Shaping a nanobody against a HicB-like antitoxin

Our starting design is a 119-residue nanobody set against a HicB-like antitoxin domain-containing protein from Desulfobacteria. All the structures and binding outcomes here are computed, not measured in a laboratory.

The target sequence: MQRNADDYAALPYRVEITAIAQEEGGGYLARLPQFGRLGILGDGETPEEALRELEAAKRERFAEYLAEERAIPEPET

The starting binder: QVQLVESGGGLVQAGGSLRLSCAASGYLSLIYAMGWYRQAPGKERELVAGIYLDDGVTYYADSVKGRFTISRDNAKNTVYLQMNSLKPEDTAVYYCAAKRVGLRGYDYWGQGTQVTVSS

Here is the predicted structure of the unmutated complex.
Amino acid sequence: MQRNADDYAALPYRVEITAIAQEEGGGYLARLPQFGRLGILGDGETPEEALRELEAAKRERFAEYLAEERAIPEPET
Amino acid sequence: QVQLVESGGGLVQAGGSLRLSCAASGYLSLIYAMGWYRQAPGKERELVAGIYLDDGVTYYADSVKGRFTISRDNAKNTVYLQMNSLKPEDTAVYYCAAKRVGLRGYDYWGQGTQVTVSS
């Protein structure tokens, strides 16, 4: 009955993708803004790579939330 | 540039406790996680514990769960590793590490602090 990390990763959390300044390494940062400025994120040389890294990070991070018995908020509407 | 300075290592008897500190300085705005790794002679460096800076979520290696606690002091940009119930197998050099956006696969590392647990 309880959601596991994969279940949470499938929920429609809003995603933001932004360019990383060249002086800060360049590339793209994908994040879930509901989880803070640098809470759950992925980065890559392209937006597509950043999104793939974000998807992996979501599963890892939600598993860590669950292991710590920390509540995972529902996606905001 | 990010610099990490560890302290608090030393010699302790089995069953004892130590508290490690790692002070971070430099350009910290893109640092999203900090943690501790350790390396015993002849072995590979291994994760001990980590903490995500925005939400405070922690994670631990199975070998230290229940004995070690990572925490942070936001005002000082410092993380701590409280090590209780120490065992001889915890003997290692302990390294502080920080993860940064944009350095895929790379972390910043301190120079390490020795922890020796005698039987």

Numbering runs sequentially along each chain and follows no antibody scheme. The binder's CDR1 loop lies against target E24, R37, L38 and L41. CDR2 reaches from target R37 and L38 to a helix bearing R61, E64, Y65 and E68, with R70 just beyond. CDR3 meets target E24, I20, L29, L41 and D43. Each round mutates the best design so far, the incumbent.

Binder S29 makes a backbone hydrogen bond to target R37, while binder L103 only grazes target D43. Do S29E and L103R strengthen binding? No, predicted binding stays about the same, and the starting design remains the incumbent. E29 adds a salt bridge to target R37, binder R100 gains one to target E24, and R103 stays marginal. Exposed charge pairs may gain little over contact with water.

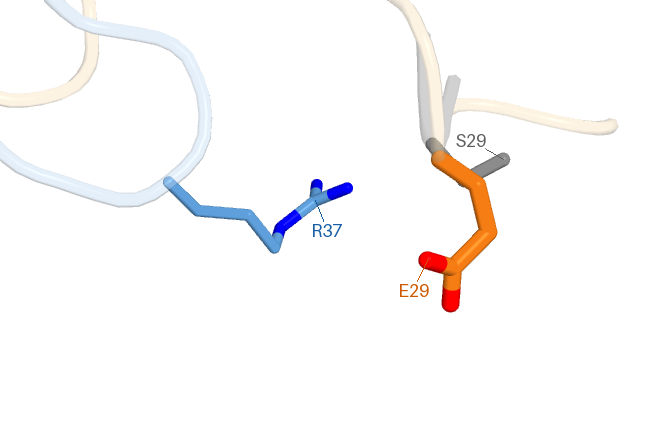
S29E beside target R37, with the old side chain gray, the new one orange and the target blue. Throughout, dashed lines are the polar contacts of just the one model drawn; the text counts only contacts that most of the models share.

Say we engineer L103A alone, trimming that leucine near target D43. Gain, loss, or no real change? No real change is predicted, so the leucine stays. Alanine also just brushes D43, and binder V101 loses touch with target L29. The leucine's bulk seems to contribute little.

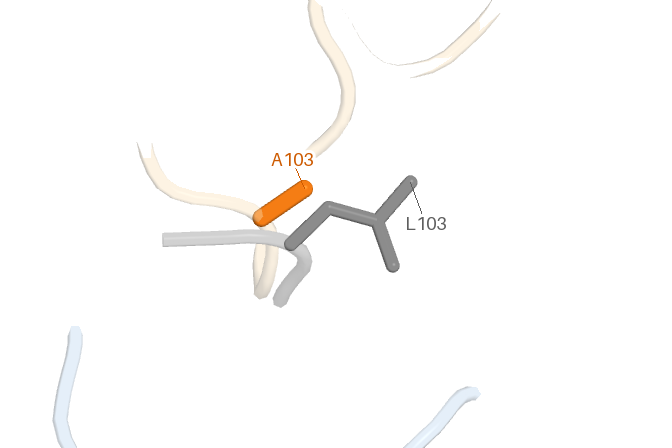
L103A, with no target residue near enough to be drawn.

Binder D54 hydrogen-bonds to the backbone of target R37 and L38 and rests against L38. What would you predict for complex formation with D54E? It is predicted to be favoured, and this becomes the incumbent. E54 gives up the hydrogen bonds and lies along target G36, L38 and G39. Its extra methylene probably lets it fit more closely against this glycine-rich loop.

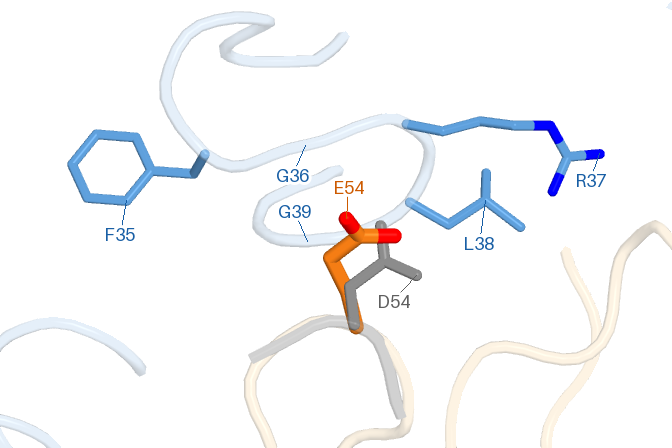
D54E beside the target loop from F35 to G39.

Binder Y27 leans on and hydrogen-bonds to target E24, and binder V57 sits against target E64, Y65 and R70. Do Y27F and V57G strengthen binding? No, modelled binding gets weaker, and neither is kept. F27 still touches E24 but lacks the bonding hydroxyl. G57 scarcely reaches the target, and binder T58 loses its hydrogen bonds to target E68. Either mutation could be responsible.

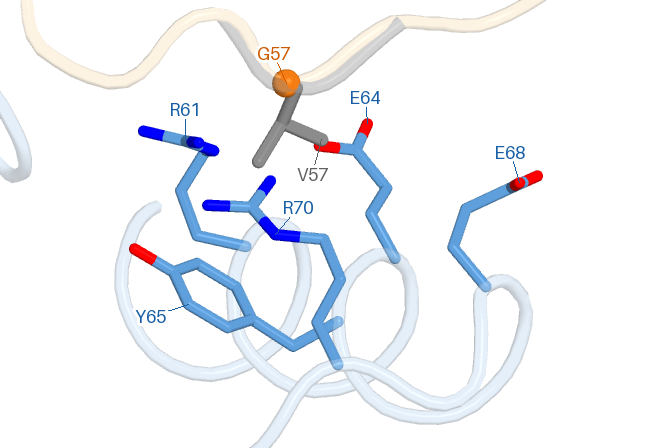
V57G with target R61, E64, Y65, E68 and R70.

Binder D55 has a salt bridge to target R61, packing and a hydrogen bond with Y65, and a backbone bond to R70. Say we introduce D55E, plus V57T at the valine against the same helix. Gain, loss, or no real change? A large predicted loss, so the incumbent stands. E55 forfeits the salt bridge and the bond to target Y65, T57 leaves Y65, and binder Y52 parts from target E64. This patch appears sensitive to length or polarity even when charge is preserved.

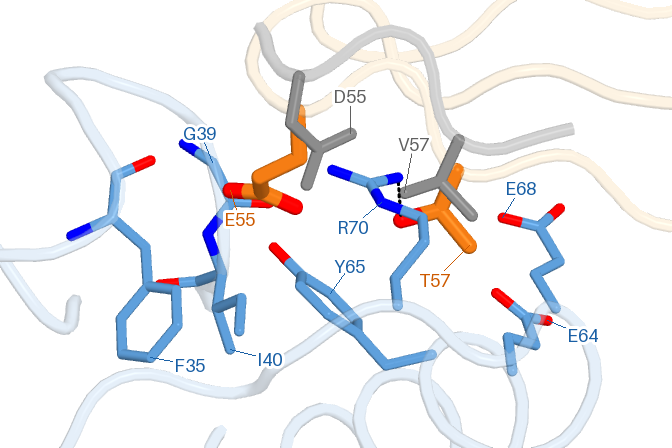
D55E and V57T among target residues including G39, E64, Y65 and R70.

Binder L30 rests on target E24, and binder D55 pairs with target R61. How should L30F with D55R affect complex formation? It is predicted to be strongly disfavoured, and the pair is dropped. No reliable arrangement of the complex emerges, so we cannot read new contacts. Repulsion between R55 and target R61 is plausible, though F30 may contribute.

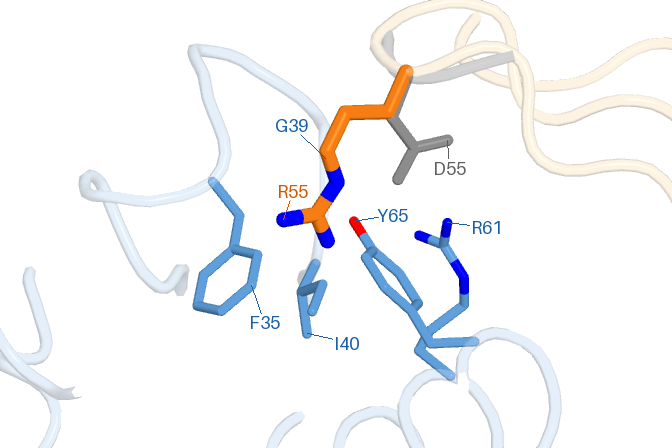
D55R laid onto the incumbent's pose, near target F35, G39, I40, R61 and Y65.

Binder Y52 lies against target R61 and E64 and hydrogen-bonds to E64, which binder Y59 only skims. Do Y52D and Y59V strengthen binding? No, predicted binding is far weaker, and the tyrosines stay. The variant cannot be placed with confidence. Losing aromatic surface and putting an acid beside target E64 could each hurt.

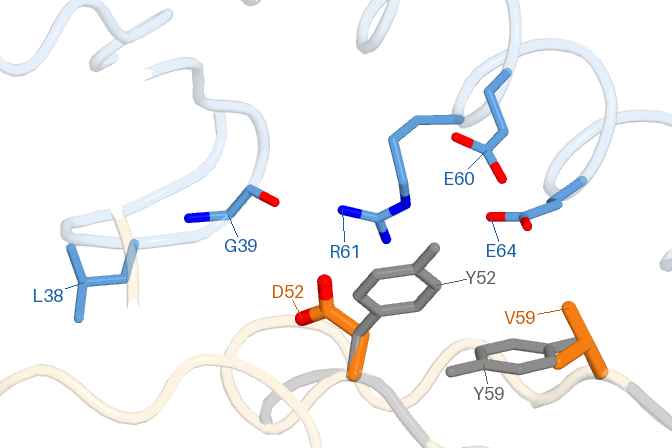
Y52D and Y59V on the incumbent's pose, with target L38, G39, E60, R61 and E64.

Binder E54 covers target G36, L38 and G39, and binder G102 makes a backbone hydrogen bond to target D43. Say we combine E54D and G102V. Does binding rise, fall or hold? It falls steeply in the prediction, leaving no trustworthy pose, and the incumbent is unchanged. Undoing the earlier gain probably costs something, and a branched valine may fit poorly where glycine sits.

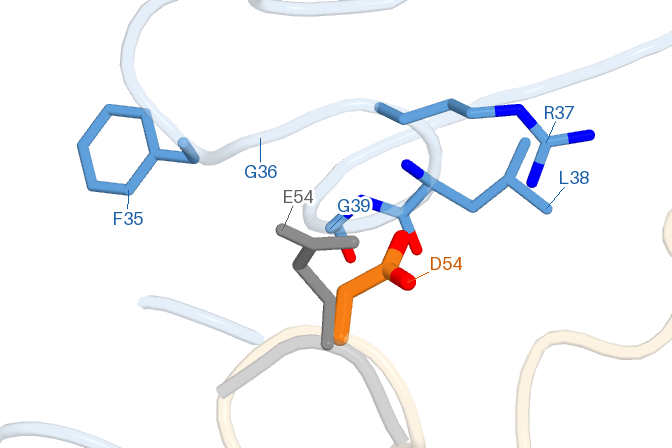
E54D laid onto the incumbent's pose, beside target F35 through G39.

Now pair E54D, at that same target loop, with L103G, at the leucine skirting target D43. What do you expect for complex formation? It is predicted to be strongly disfavoured, and neither mutation survives. D54 resumes its original contacts, and G103 remains peripheral. The contacts do not explain so large a drop, though glycine might loosen CDR3 on top of the reversal.

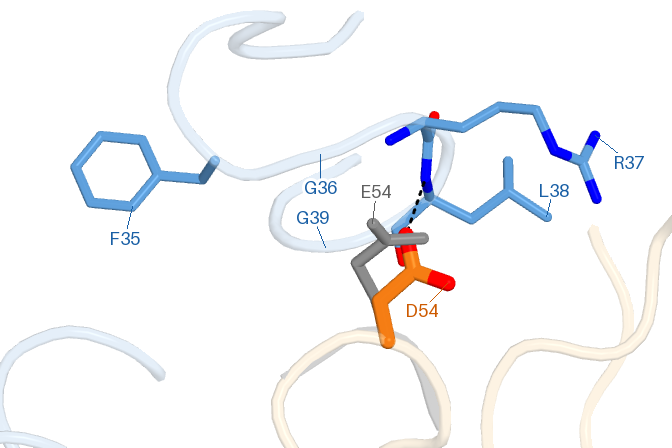
E54D with target F35, G36, R37, L38 and G39.

Return to binder G102 and its backbone bond to target D43. Does G102F strengthen binding? No, computed binding gets weaker, so glycine stays. F102 keeps the bond and spreads over target I20, G26, G27 and D43 through E45, while binder V101 trades target L41 for L38. The ring may displace its neighbour or strain the loop, outweighing the added contact.

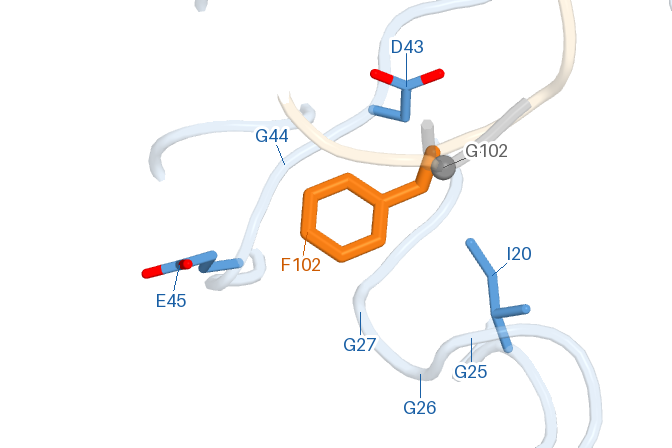
G102F among target I20, G25 through G27, and D43 through E45.

Binder T58 hydrogen-bonds to target E68 through backbone and side chain. Say we engineer T58R. Gain, loss, or no real change? A predicted gain, and R58 joins E54 in the incumbent. Arginine keeps the backbone bond, lies along E68 and forms a salt bridge with it. Binder R100 also gains a bridge to target E24. A long, positive side chain seems well suited to this acidic spot on the helix.

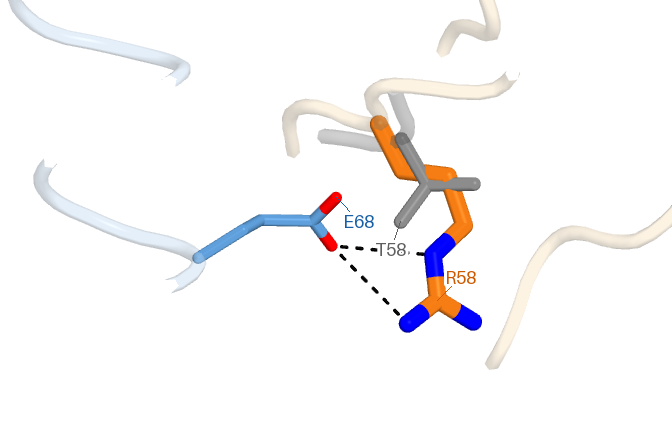
T58R beside target E68.

Binder Y32 rests on target L38 and L41, while binder R100 engages the backbone and charge of target E24. What do Y32I and R100E do to complex formation? It is predicted to be strongly disfavoured, and both are discarded. I32 still meets the leucines, but E100 has no lasting contact, and binder V101 loses target I20 and L29. Repulsion from E24 is the likelier cause, although it is not tested alone.

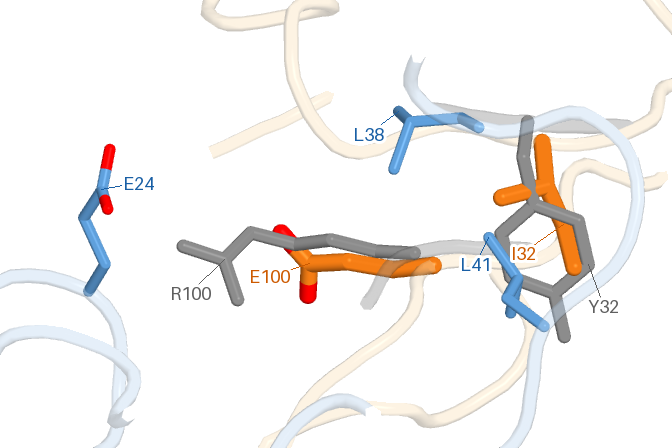
Y32I and R100E with target E24, L38 and L41.

Consider binder Y52 again, lying across target R61 and E64. Does Y52R strengthen binding? No, binding is predicted to be far weaker, with no dependable placement, and the incumbent holds. Arginine might pair with E64, but it would also approach R61. A neutral ring with a hydroxyl probably suits these oppositely charged neighbours better than either charge does.

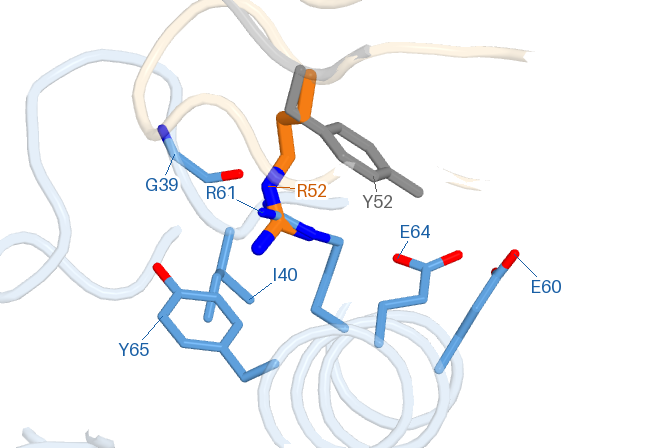
Y52R on the incumbent's pose, near target residues including E60, R61, E64 and Y65.

Binder L30 touches target E24, and binder R58 pairs with target E68. Say we make L30E and R58K. Better, worse, or much the same? Worse, by prediction, so neither carries forward. E30 leaves E24 for a salt bridge with target R37, and K58 retains only the backbone bond to E68. Lysine may be a poor substitute here, but the lost leucine packing could matter too.

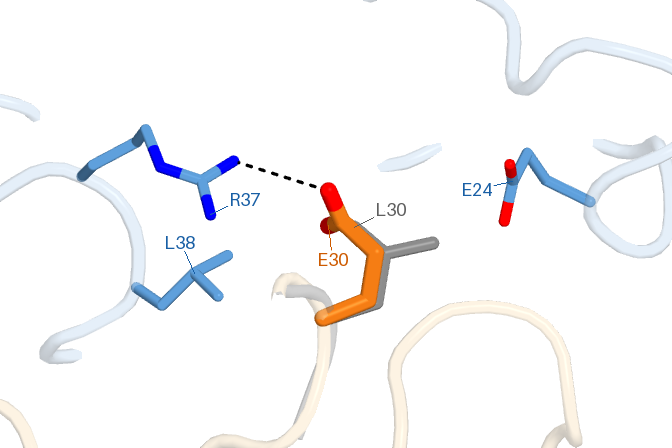
L30E with target E24, R37 and L38.

Binder S29 still has its backbone bond to target R37, and binder D107 has no persistent target contact. What is your forecast for complex formation with S29D and D107A? It is predicted to be favoured, and both enter the incumbent. D29 adds a salt bridge to R37, A107 stays off the target, and binder R104 gains a bridge to target E45. Removing D107 might free R104. Since S29E also bridged to R37 without a net gain, we cannot simply credit D29.

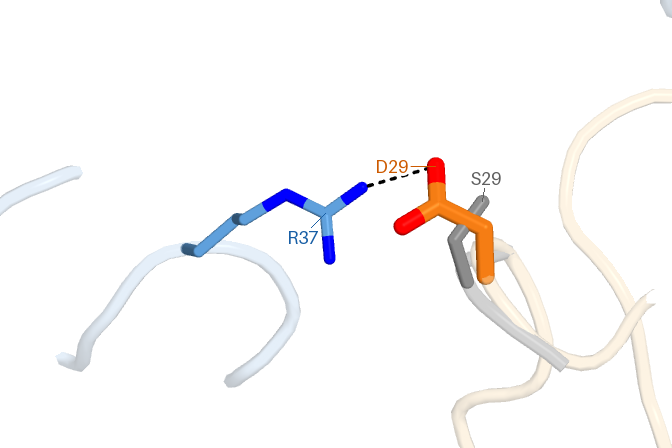
S29D beside target R37.

Binder V57 now rests on target E64 and Y65. Binder R104 bonds to the backbone of target G25 and G26, covers G44 and E45, and pairs with E45. Do V57W and R104Y strengthen binding? No, modelled binding is far weaker, and both are set aside. Y104 touches more of the target but loses the salt bridge. W57 shifts from target Y65 to E68, and binder D55 and R58 lose hydrogen bonds. Crowding and lost charge may both contribute.

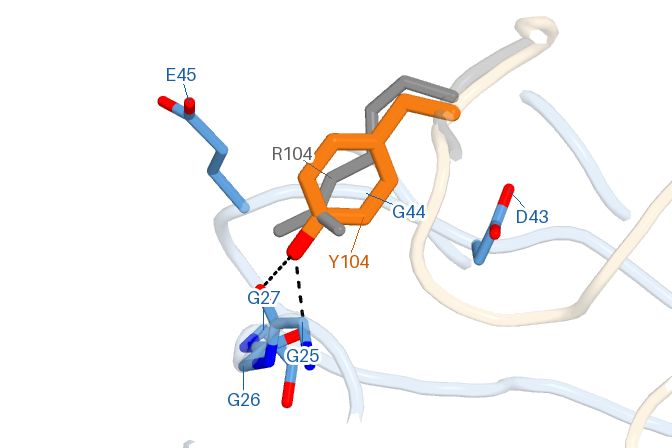
R104Y with target G25 through G27 and D43 through E45.

Say we change only that valine against target E64 and Y65, making V57Q. Gain, loss, or no real change? A predicted loss, so valine remains. Q57 hydrogen-bonds to target R61, R70 and the E64 backbone, but leaves Y65. The backbone bonds from binder D55 to target R70 and from binder R58 to target E68 disappear. Compact valine probably seats its neighbours better.

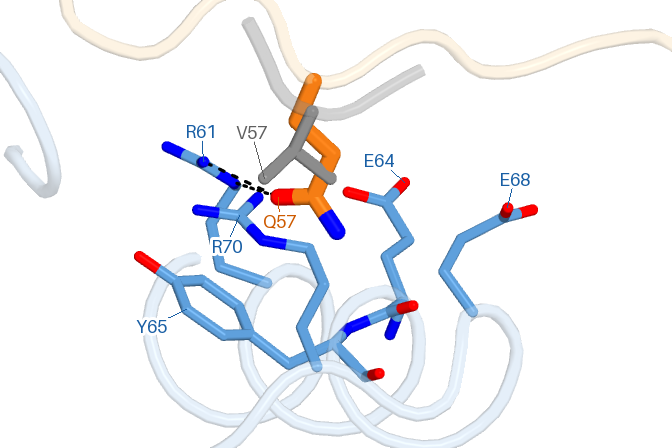
V57Q with target R61, E64, Y65, E68 and R70.

Binder Y32 spans target L38 and L41. How would Y32N affect complex formation? It is predicted to be disfavoured, and tyrosine is retained. N32 reaches only L38, and binder V101 loses target I20 while picking up L38. A small polar side chain likely covers this hydrophobic patch less well.

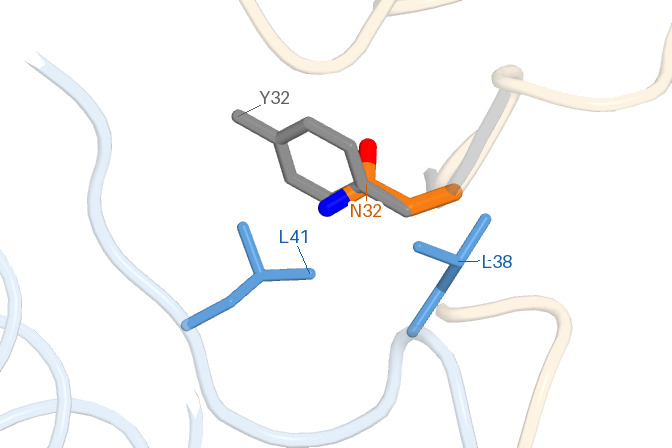
Y32N beside target L38 and L41.

The best design overall carries S29D, D54E, T58R and D107A. It is predicted to bind far better than the start, with a confidently modelled interface.

Its sequence: QVQLVESGGGLVQAGGSLRLSCAASGYLDLIYAMGWYRQAPGKERELVAGIYLEDGVRYYADSVKGRFTISRDNAKNTVYLQMNSLKPEDTAVYYCAAKRVGLRGYAYWGQGTQVTVSS

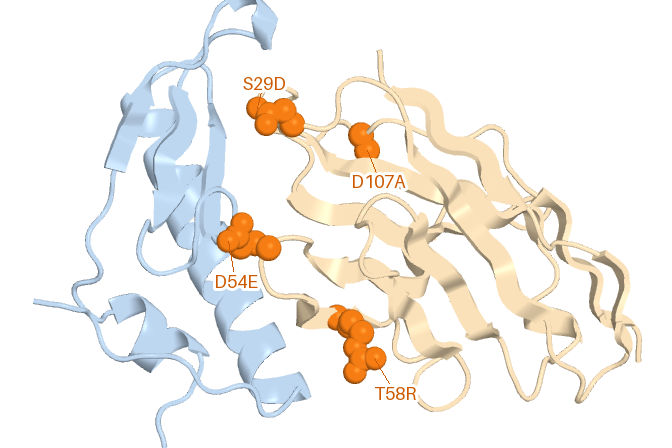
The whole final complex, with the target pale blue, the binder pale orange and the side chains changed by S29D, D54E, T58R and D107A as orange spheres.

So what does this target want from a binder? Along its helix, the predictions favour a closely fitted CDR2: a neutral aromatic at binder 52 across target R61 and E64, a short acid at 55 for target R61 and Y65, a compact hydrophobe at 57, and arginine at 58 for target E68. At binder 54 they prefer glutamate to aspartate against the target loop around L38.

Elsewhere they favour keeping binder Y32 and V101 on the hydrophobic patch around target L41, binder Y27 and L30 against target E24, and glycine at 102. Arginines at binder 100 and 104 complement target E24 and E45. Aspartate at binder 29, facing target R37, is favoured together with alanine at 107, while 103 tolerates alanine or arginine.

The predictions argue against charge at binder 52, bulk at 102, a small polar residue at 32 and a longer polar one at 57. Charge reversal at 55 or 100 also looks costly, though that evidence comes from paired mutations. New contacts seem to offer little when they unseat those the neighbouring residues already make.